# Nanobody replacements against orotidine 5'-phosphate decarboxylase

The target is orotidine 5'-phosphate decarboxylase from Hyphomicrobiales.

Target sequence: MQKSMRNRLIVGLDVPDIKSAESIVSQLEDTVIFYKIGYQLAFSGGLDFAKTLISYGKKVFLDMKLLDIDNTISRAIDNILCIGISMLTLHAYPKVMRSAVDAAKGTDLCLLGVTVLTSMNTNDLRDAGYHDTVKALVLKRAKQARDIGMGGIVASAAEAFALRLVIGNKMALITPGIRLQKHTNDDQKRVMKPSEAIKLGASHLVVGRPIIQNKNPKQAALAILKNMDSCSSS

Starting nanobody, numbered sequentially along the chain: QVQLQESGGGLVQPGGSLRLSCAASGSTISTYRVGWYRQAPGKQRELVAAIVNGRPIIYADSVKGRFTISRDNAKNTVYLQMNSLKPEDTAVYYCTADNTSSVEEYWGQGTQVTVSS

Structure prediction before any mutation:
Amino acid sequence: MQKSMRNRLIVGLDVPDIKSAESIVSQLEDTVIFYKIGYQLAFSGGLDFAKTLISYGKKVFLDMKLLDIDNTISRAIDNILCIGISMLTLHAYPKVMRSAVDAAKGTDLCLLGVTVLTSMNTNDLRDAGYHDTVKALVLKRAKQARDIGMGGIVASAAEAFALRLVIGNKMALITPGIRLQKHTNDDQKRVMKPSEAIKLGASHLVVGRPIIQNKNPKQAALAILKNMDSCSSS
Amino acid sequence: QVQLQESGGGLVQPGGSLRLSCAASGSTISTYRVGWYRQAPGKQRELVAAIVNGRPIIYADSVKGRFTISRDNAKNTVYLQMNSLKPEDTAVYYCTADNTSSVEEYWGQGTQVTVSS
Repeated sequence: MQKSMRNRLIVGLDVPDIKSAESIVSQLEDTVIFYKIGYQLAFSGGLDFAKTLISYGKKVFLDMKLLDIDNTISRAIDNILCIGISMLTLHAYPKVMRSAVDAAKGTDLCLLGVTVLTSMNTNDLRDAGYHDTVKALVLKRAKQARDIGMGGIVASAAEAFALRLVIGNKMALITPGIRLQKHTNDDQKRVMKPSEAIKLGASHLVVGRPIIQNKNPKQAALAILKNMDSCSSS
Repeated sequence: QVQLQESGGGLVQPGGSLRLSCAASGSTISTYRVGWYRQAPGKQRELVAAIVNGRPIIYADSVKGRFTISRDNAKNTVYLQMNSLKPEDTAVYYCTADNTSSVEEYWGQGTQVTVSS
């Protein structure tokens, strides 16, 4: 059985309850093997659902963007390891990243740094007391994540090329907001196709609504996987 | 690059035992998540068991208490001990190794297990 782009496609289960999530996962079958659980589903029984997915052999990305004091992070990671989570986000503050890396040492948990939330601009950073531009801070945090030994980072597809140069070829680079076509209610973001994001250096793509709100989620996922695979032929 | 080779499959009577082996070559797999999957004719592939450093061993509910996964790092090999076999365990069993951060995934060719009287 040959490897496929399925390891690089992460489907965001941004739905309000487990019943909805179960329906989507059932329809996707073997096509999707990697799911993201964020705040919405996590607070509706999503951690128990993550255990179920893992028992089926699926990988789970727990997108909780942890930020807390050292001991709290370390104890949270101990429990997250016991669930079997494959990926976990933290805000990319060096002290938080060091605590997390130490707690996960020797395990396969991929710790992901969130550098600057994609909804923030340079004025938002200034309001928060930063002197840096968004671009400068994103690069600074990526270097810190690399040096501390994080498993990867989350960033926009537009940032992927520059970030890949900084973090090298071994770290994961996770890009959300991927779709095949622009959707009118997505207002103003440049649409990045799956193959383009991979070409720019993304290791994993997060896709939500284009799959989970499709009448045929499996066909939507297959179309995305086919586009992803088109860049691997050269 | 890692190559995986399964062995130990065969025909066995209900209630019997088999031990599957997954020998890795090309690179050490001690840091990979190693799993056994199975696929019966006309059915979807399903996880049987998985092992990785620093994590609880995962077993499918259908095999808990009957199957045991283990590893021998010196031999770069993972084993699946299958006891109290049932006709429902009849399938091709595949060994896998993967690393999520580097996007590595390897599969063996599979070994047939047939449980019948």

Every structure here is a computed model, and each verdict on stronger, weaker or unchanged binding comes from calculation rather than measurement.

## Arg33 to Ser, Thr100 to Asn and Ser101 to Arg

This mutant comes out far behind the starting design in the prediction. Originally, CDR3's Thr100 rests against the target's Phe34 and Met87, hydrogen-bonds to Lys59 and uses its backbone to bond to His204. Ser101 grazes the target around Cys110 and Gly151, while Arg33 in CDR1 brushes Gly57 and Asp108. The mutant cannot be placed reliably, so no single replacement can be blamed. The starting design remains the current lead.

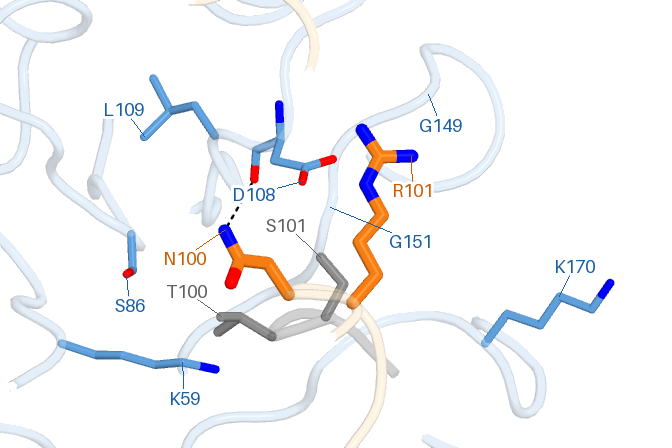
Thr100 to Asn and Ser101 to Arg near the target's Lys59, Asp108 and Gly151, with old side chains gray, new ones orange and target residues blue. Here and below, any dashes link polar atoms that lie close in one sampled model; the text goes by what most predictions agree on, which may be fewer bonds.

## Ser102 to Thr

Predicted affinity increases with this CDR3 replacement. Serine only skims the target's Lys170, whereas threonine, with its extra methyl group, packs against it. That closer fit plausibly outweighs the loss of framework hydrogen bonds from Tyr37 and Gln44 to the target's Gly57 backbone and Glu29, respectively. The mutant becomes the current lead.

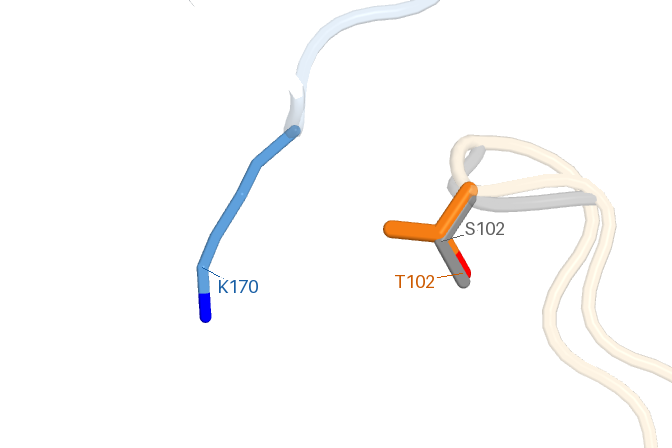
Ser102 to Thr beside the target's Lys170.

## Asp98 to Glu

The result is a large predicted loss. Asp98 in CDR3 forms a salt bridge with Lys59, on a strand of the target, and with glutamate there the model finds no dependable binding arrangement. Since the charge is unchanged, the likely problem is reach: an extra methylene may carry the carboxylate past its best position. Aspartate stays.

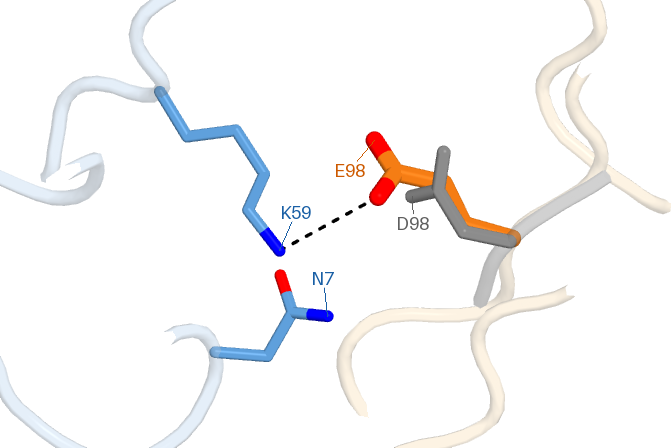
Asp98 to Glu with the target's Asn7 and Lys59.

## Ile58 to Val, Asp98 to Glu and Ser101 to Ile

Together these are predicted to diminish binding severely. In the current lead, CDR2's Ile58 meets Ile54 on a target helix, Asp98 pairs with the target's Lys59, and Ser101 makes only glancing contact. Again no trustworthy complex emerges. Glu98 has this effect alone, so the mutant says little about the other replacements, and none is kept.

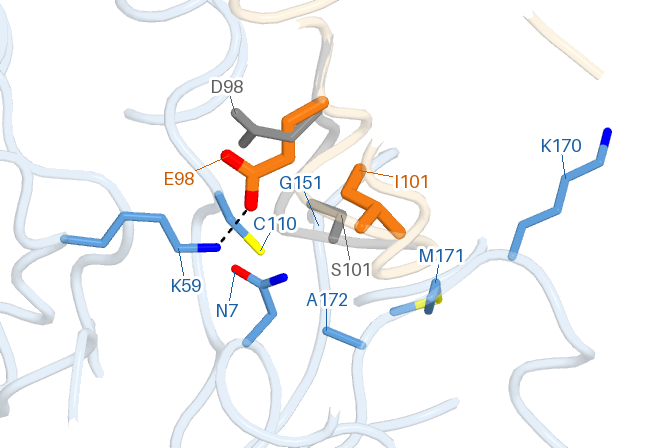
Ser101 to Ile and Asp98 to Glu near the target's Lys59, Cys110 and Gly151.

## Asn99 to Leu, Thr100 to Val and Ser101 to Ala

This CDR3 mutant is superior by the score. Val100 has the shape of threonine with a methyl in place of the hydroxyl. It gives up the hydrogen bond to the target's Lys59 and packs against that residue instead, retaining contact with Phe34 and Met87 and the backbone bond to His204. Ala101 touches the target as lightly as serine does, and neither residue at 99 makes a lasting contact.

A nonpolar side chain probably suits the phenylalanine and methionine, although the credit cannot be divided among the replacements. All three enter the current lead.

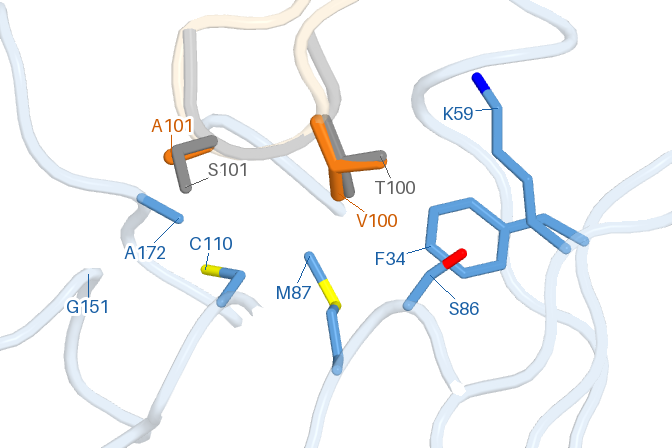
Thr100 to Val and Ser101 to Ala among the target's Phe34, Lys59, Met87 and Cys110.

## Val103 to Pro

Predicted affinity decreases sharply. Val103 in CDR3 lies against Asn7 and Arg8 on a target helix. Proline still meets Arg8 and makes a backbone hydrogen bond to Asn7, but the nanobody's Val100 loses its hold on the target's Phe34, Lys59 and His204. The rigid ring may reshape the loop, a cost that renewed bonding from framework Gln44 to the target's Glu29 and Asp30 does not repay. Valine is retained.

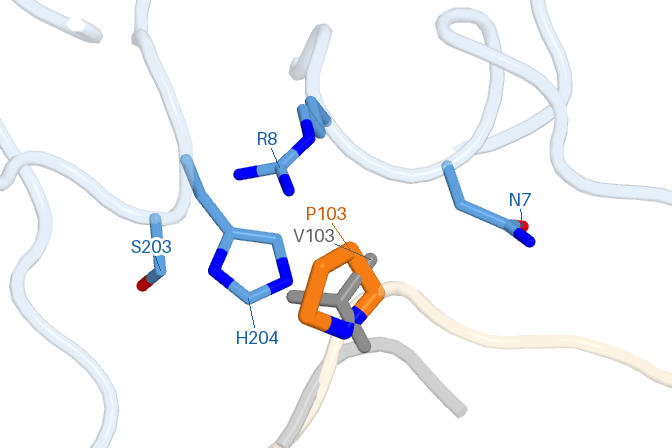
Val103 to Pro near the target's Asn7, Arg8 and His204.

## Arg55 to Tyr

This CDR2 mutant comes out behind in the prediction. Arg55 forms a salt bridge with the target's Asp108, hydrogen-bonds to the backbone of Leu81 and Ile85, and lies along Leu81, Gly84 and Leu109. Tyrosine merely packs against Leu81 and Cys82. The nanobody's Asn53 picks up contacts with Leu81 and Asp108, apparently too little to replace arginine's polar network. The current lead keeps Arg55.

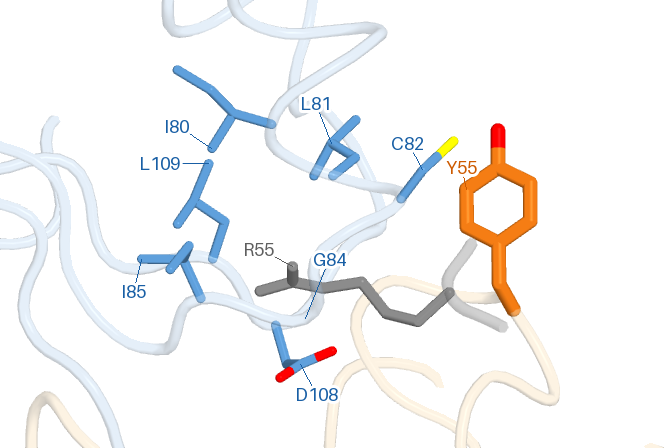
Arg55 to Tyr near the target's Leu81, Cys82, Ile85 and Asp108.

## Thr102 to Trp

Tryptophan is markedly inferior by the score. Like threonine it packs against the target's Lys170, and it adds a hydrogen bond to that residue's backbone, while the nanobody's Val103 slips away from the target's Asn7. These contacts do not account for so large a drop, though the bulky indole may strain the loop. Thr102 stays.

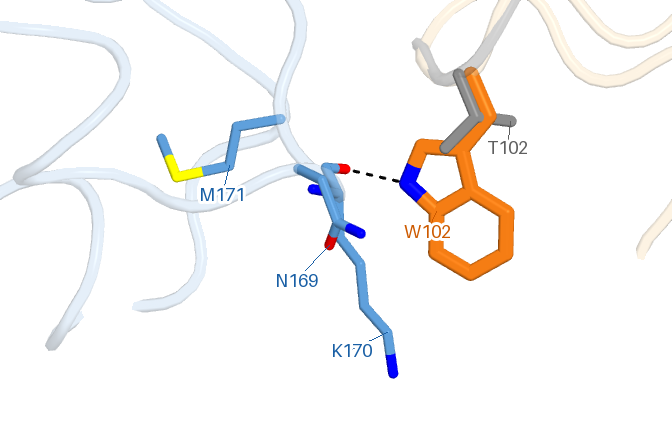
Thr102 to Trp beside the target's Asn169, Lys170 and Met171.

## Val103 to Gly

The replacement is predicted to diminish binding. Glycine makes a backbone hydrogen bond to the target's Asn7 but has no side chain to lay against Asn7 or Arg8. Elsewhere, the nanobody's Arg33 and Gln44 gain contacts, while Val52 and Arg55 lose some and Val100 leaves the target's Phe34. As with proline, a change at 103 disturbs position 100, suggesting that valine helps seat the whole loop. The current lead stands.

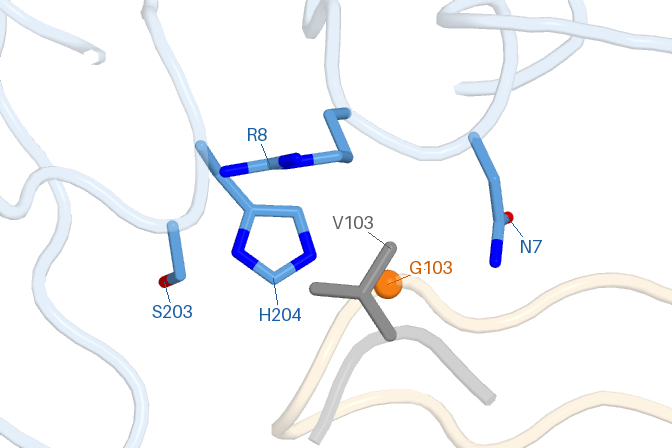
Val103 to Gly with the target's Asn7 and Arg8.

## Ala101 to Leu, Val103 to Ile and Glu105 to Asp

These CDR3 replacements bring a steep predicted loss. Leu101 presses on the target's Gly151, which alanine only grazes. Ile103 keeps Arg8 but trades Asn7 for His204, and Asp105 preserves glutamate's hydrogen bond to Asn7. Meanwhile the nanobody's Val100 loses its backbone bond to His204, and Thr102 comes off the target's Lys170. Added bulk may lift the loop, but no replacement is isolated, and all are dropped.

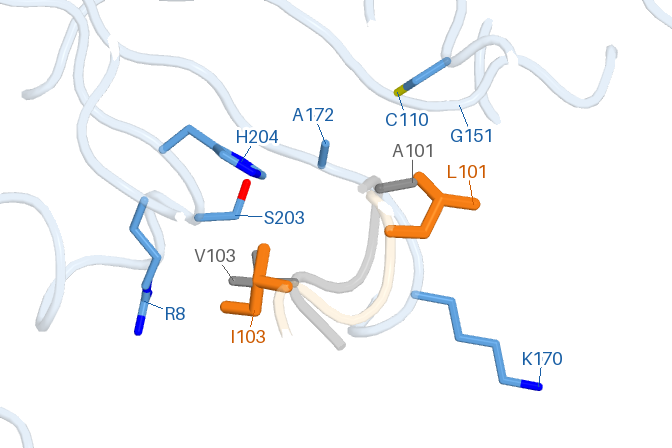
Val103 to Ile and Ala101 to Leu near the target's Arg8, Gly151 and His204.

## Glu105 to Arg

The mutant falls far behind in the prediction. Glu105 hydrogen-bonds to the target's Asn7, and with arginine no credible docking is found. Reversing the charge near the target's basic Arg8 and Lys59 may cause repulsion as well as disrupting that bond. Glutamate remains.

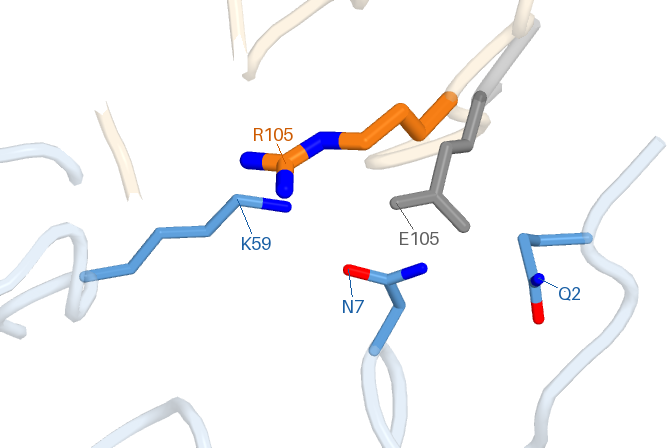
Glu105 to Arg, laid onto the current lead's pose, with the target's Gln2, Asn7 and Lys59.

## Pro56 to His, Ile58 to Arg and Val100 to Tyr

Predicted affinity decreases greatly. The current lead makes nonpolar contacts at each position: Pro56 with the target's Cys82, Ile58 with Ile54, and Val100 with Phe34, Lys59 and Met87. The mutant has no reliably modelled interface. Larger, more polar side chains could misfit at any of these sites, and none is carried forward.

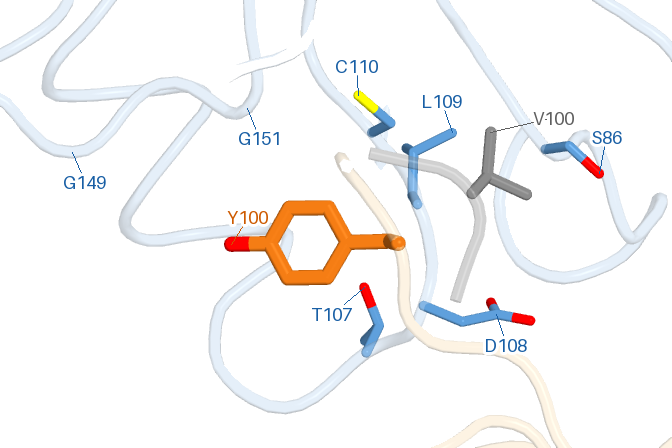
Val100 to Tyr near the target's Ser86, Asp108 and Cys110.

## Pro56 to Ala

This CDR2 replacement is predicted to boost binding. Alanine rests on the target's Cys82 just as proline does, but its surroundings rearrange. The nanobody's Val52 moves from the target's Asp108 to Gly84, and Asn53 takes over from Arg55 in bonding to the Leu81 backbone. Arg55 also leaves Gly84, while Thr31 in CDR1 reaches the target's Gly106. Removing the proline ring may let the loop settle more favorably. This mutant is now the current lead.

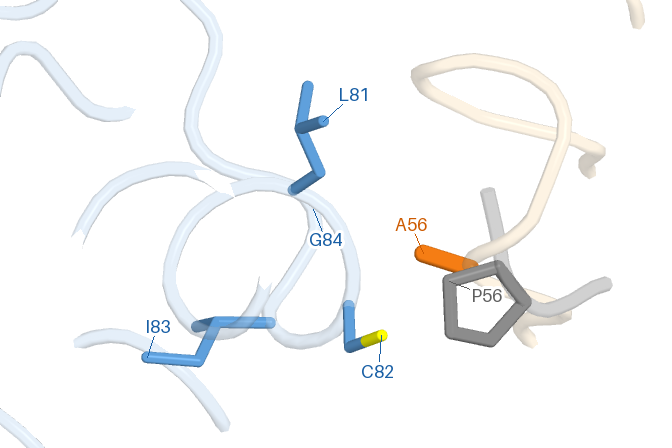
Pro56 to Ala beside the target's Leu81, Cys82 and Gly84.

## Gly54 to Asn, Ala101 to Phe and Val103 to Gln

The combination is far inferior by the score. In CDR2, Gly54 only skirts the target's Asp108, whereas asparagine bonds to the Gly106 backbone. Phe101 meets the target's Cys110, as alanine now does. Gln103 keeps valine's contact with the target's Arg8, adds a hydrogen bond to it and reaches His204. The nanobody's Thr102, however, again parts from the target's Lys170. Crowding in CDR3 is a possible cause, since the new bonds explain no loss. The current lead is unchanged.

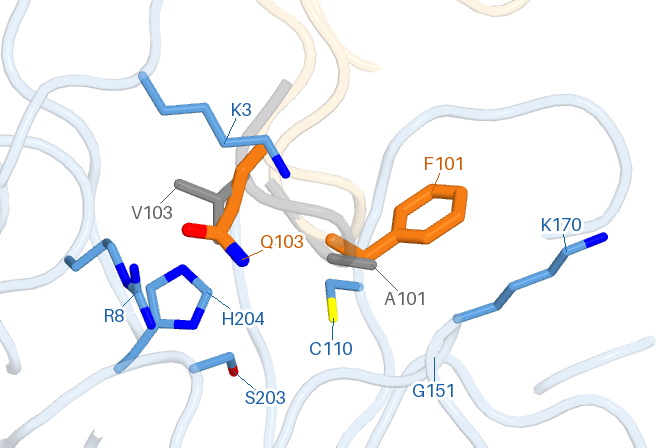
Ala101 to Phe and Val103 to Gln near the target's Arg8, Cys110 and His204.

## Arg33 to Pro, Asn53 to Asp and Ile58 to His

A heavy predicted loss follows, and the mutant cannot be positioned with confidence. In the current lead, Asn53 hydrogen-bonds to the target's backbone at Leu81, Ile85 and Leu109, and bonds through its own backbone to Asp108. Aspartate lacks the amide's donor group and would bring negative charge near Asp108. Pro33 removes a charge that sits close to the target's like-charged Lys59, but may distort CDR1, and His58 alters the side chain facing the target's Ile54. Any could contribute, and none is adopted.

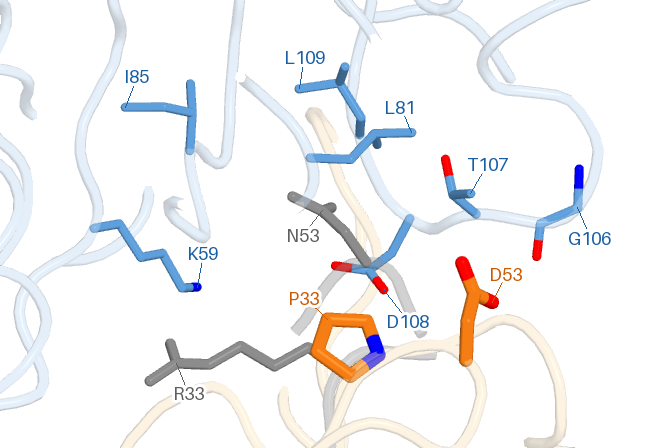
Asn53 to Asp and Arg33 to Pro, laid onto the current lead's pose, near the target's Lys59, Leu81, Ile85 and Asp108.

## Arg55 to Val, Leu99 to Tyr and Val100 to Leu

This mutant comes out behind in the prediction. Val55 packs against the target's Leu81 and Cys82, as arginine now does, and Tyr99 gives up leucine's faint touch on Asp108. Leu100 keeps all of valine's contacts and extends to the target's Ser86 and Cys110. Broader contact thus accompanies a poorer result, for reasons the model leaves unclear. The current lead holds.

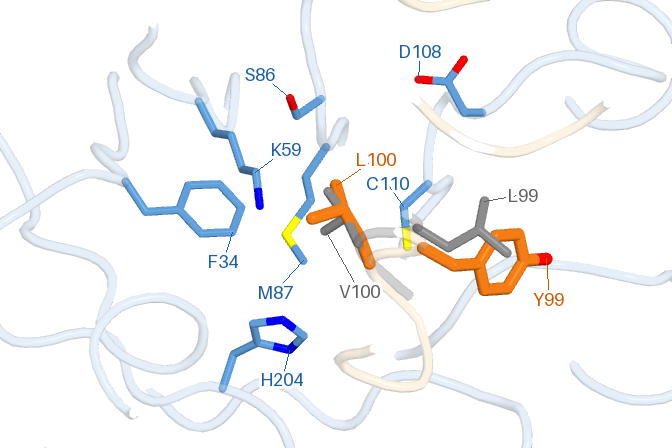
Val100 to Leu and Leu99 to Tyr among the target's Phe34, Ser86, Met87 and Cys110.

## Arg55 to Gln

Predicted affinity is essentially unchanged. Glutamine keeps contact with the target's Leu81 and lets go of Cys82. Position 55 probably matters less now than when tyrosine was tried, because the nanobody's Asn53 supplies the backbone hydrogen bonds and arginine no longer forms its salt bridge. Arg55 is kept.

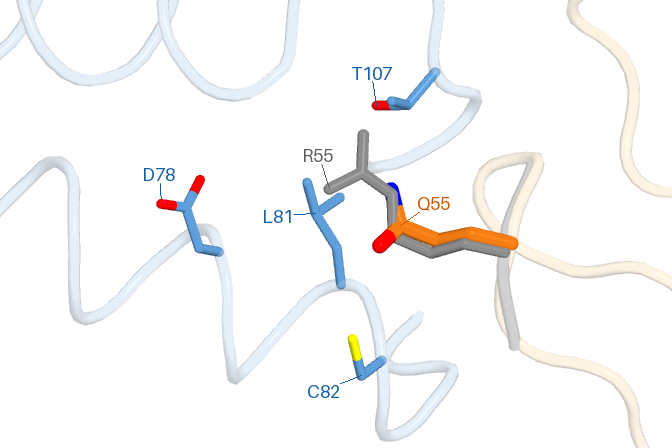
Arg55 to Gln near the target's Asp78, Leu81 and Cys82.

## The final design and what the target favors

The best design overall carries Pro56 to Ala, Asn99 to Leu, Thr100 to Val, Ser101 to Ala and Ser102 to Thr. It comes out far ahead of the start in the prediction, with a confidently modelled interface.

Final sequence: QVQLQESGGGLVQPGGSLRLSCAASGSTISTYRVGWYRQAPGKQRELVAAIVNGRAIIYADSVKGRFTISRDNAKNTVYLQMNSLKPEDTAVYYCTADLVATVEEYWGQGTQVTVSS

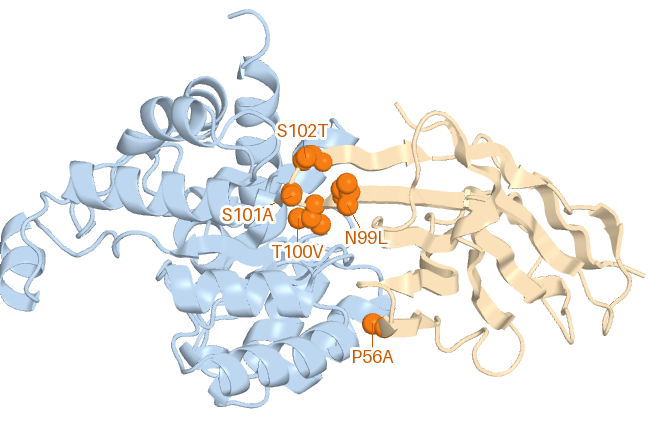
The whole final complex, with the target pale blue, the nanobody pale orange and side chains that differ from the start as orange spheres.

In CDR3, the predictions favor compact side chains flanked by acidic ones. Asp98 pairs with the target's Lys59, Val100 covers Phe34 and Met87 while its backbone bonds to His204, and Ala101 fits against Cys110. Thr102 meets the target's Lys170, Val103 rests on Arg8, and Glu105 bonds to Asn7.

In CDR2, they favor an amide at 53 to engage the target's backbone at Leu81, Ile85 and Leu109, with nonpolar Val52, Ala56 and Ile58 against Gly84, Cys82 and Ile54, respectively. With Ala56 present, position 55 accepts arginine or glutamine. Framework Leu47 adds packing against the target's Tyr56 and Gly57.

The predictions argue against lengthening Asp98, reversing the charge at 105, or placing tryptophan at 102 or proline or glycine at 103. Every mutant with a large residue at 101 also fares poorly, though always alongside other replacements. A new hydrogen bond seems a poor trade whenever it unseats CDR3.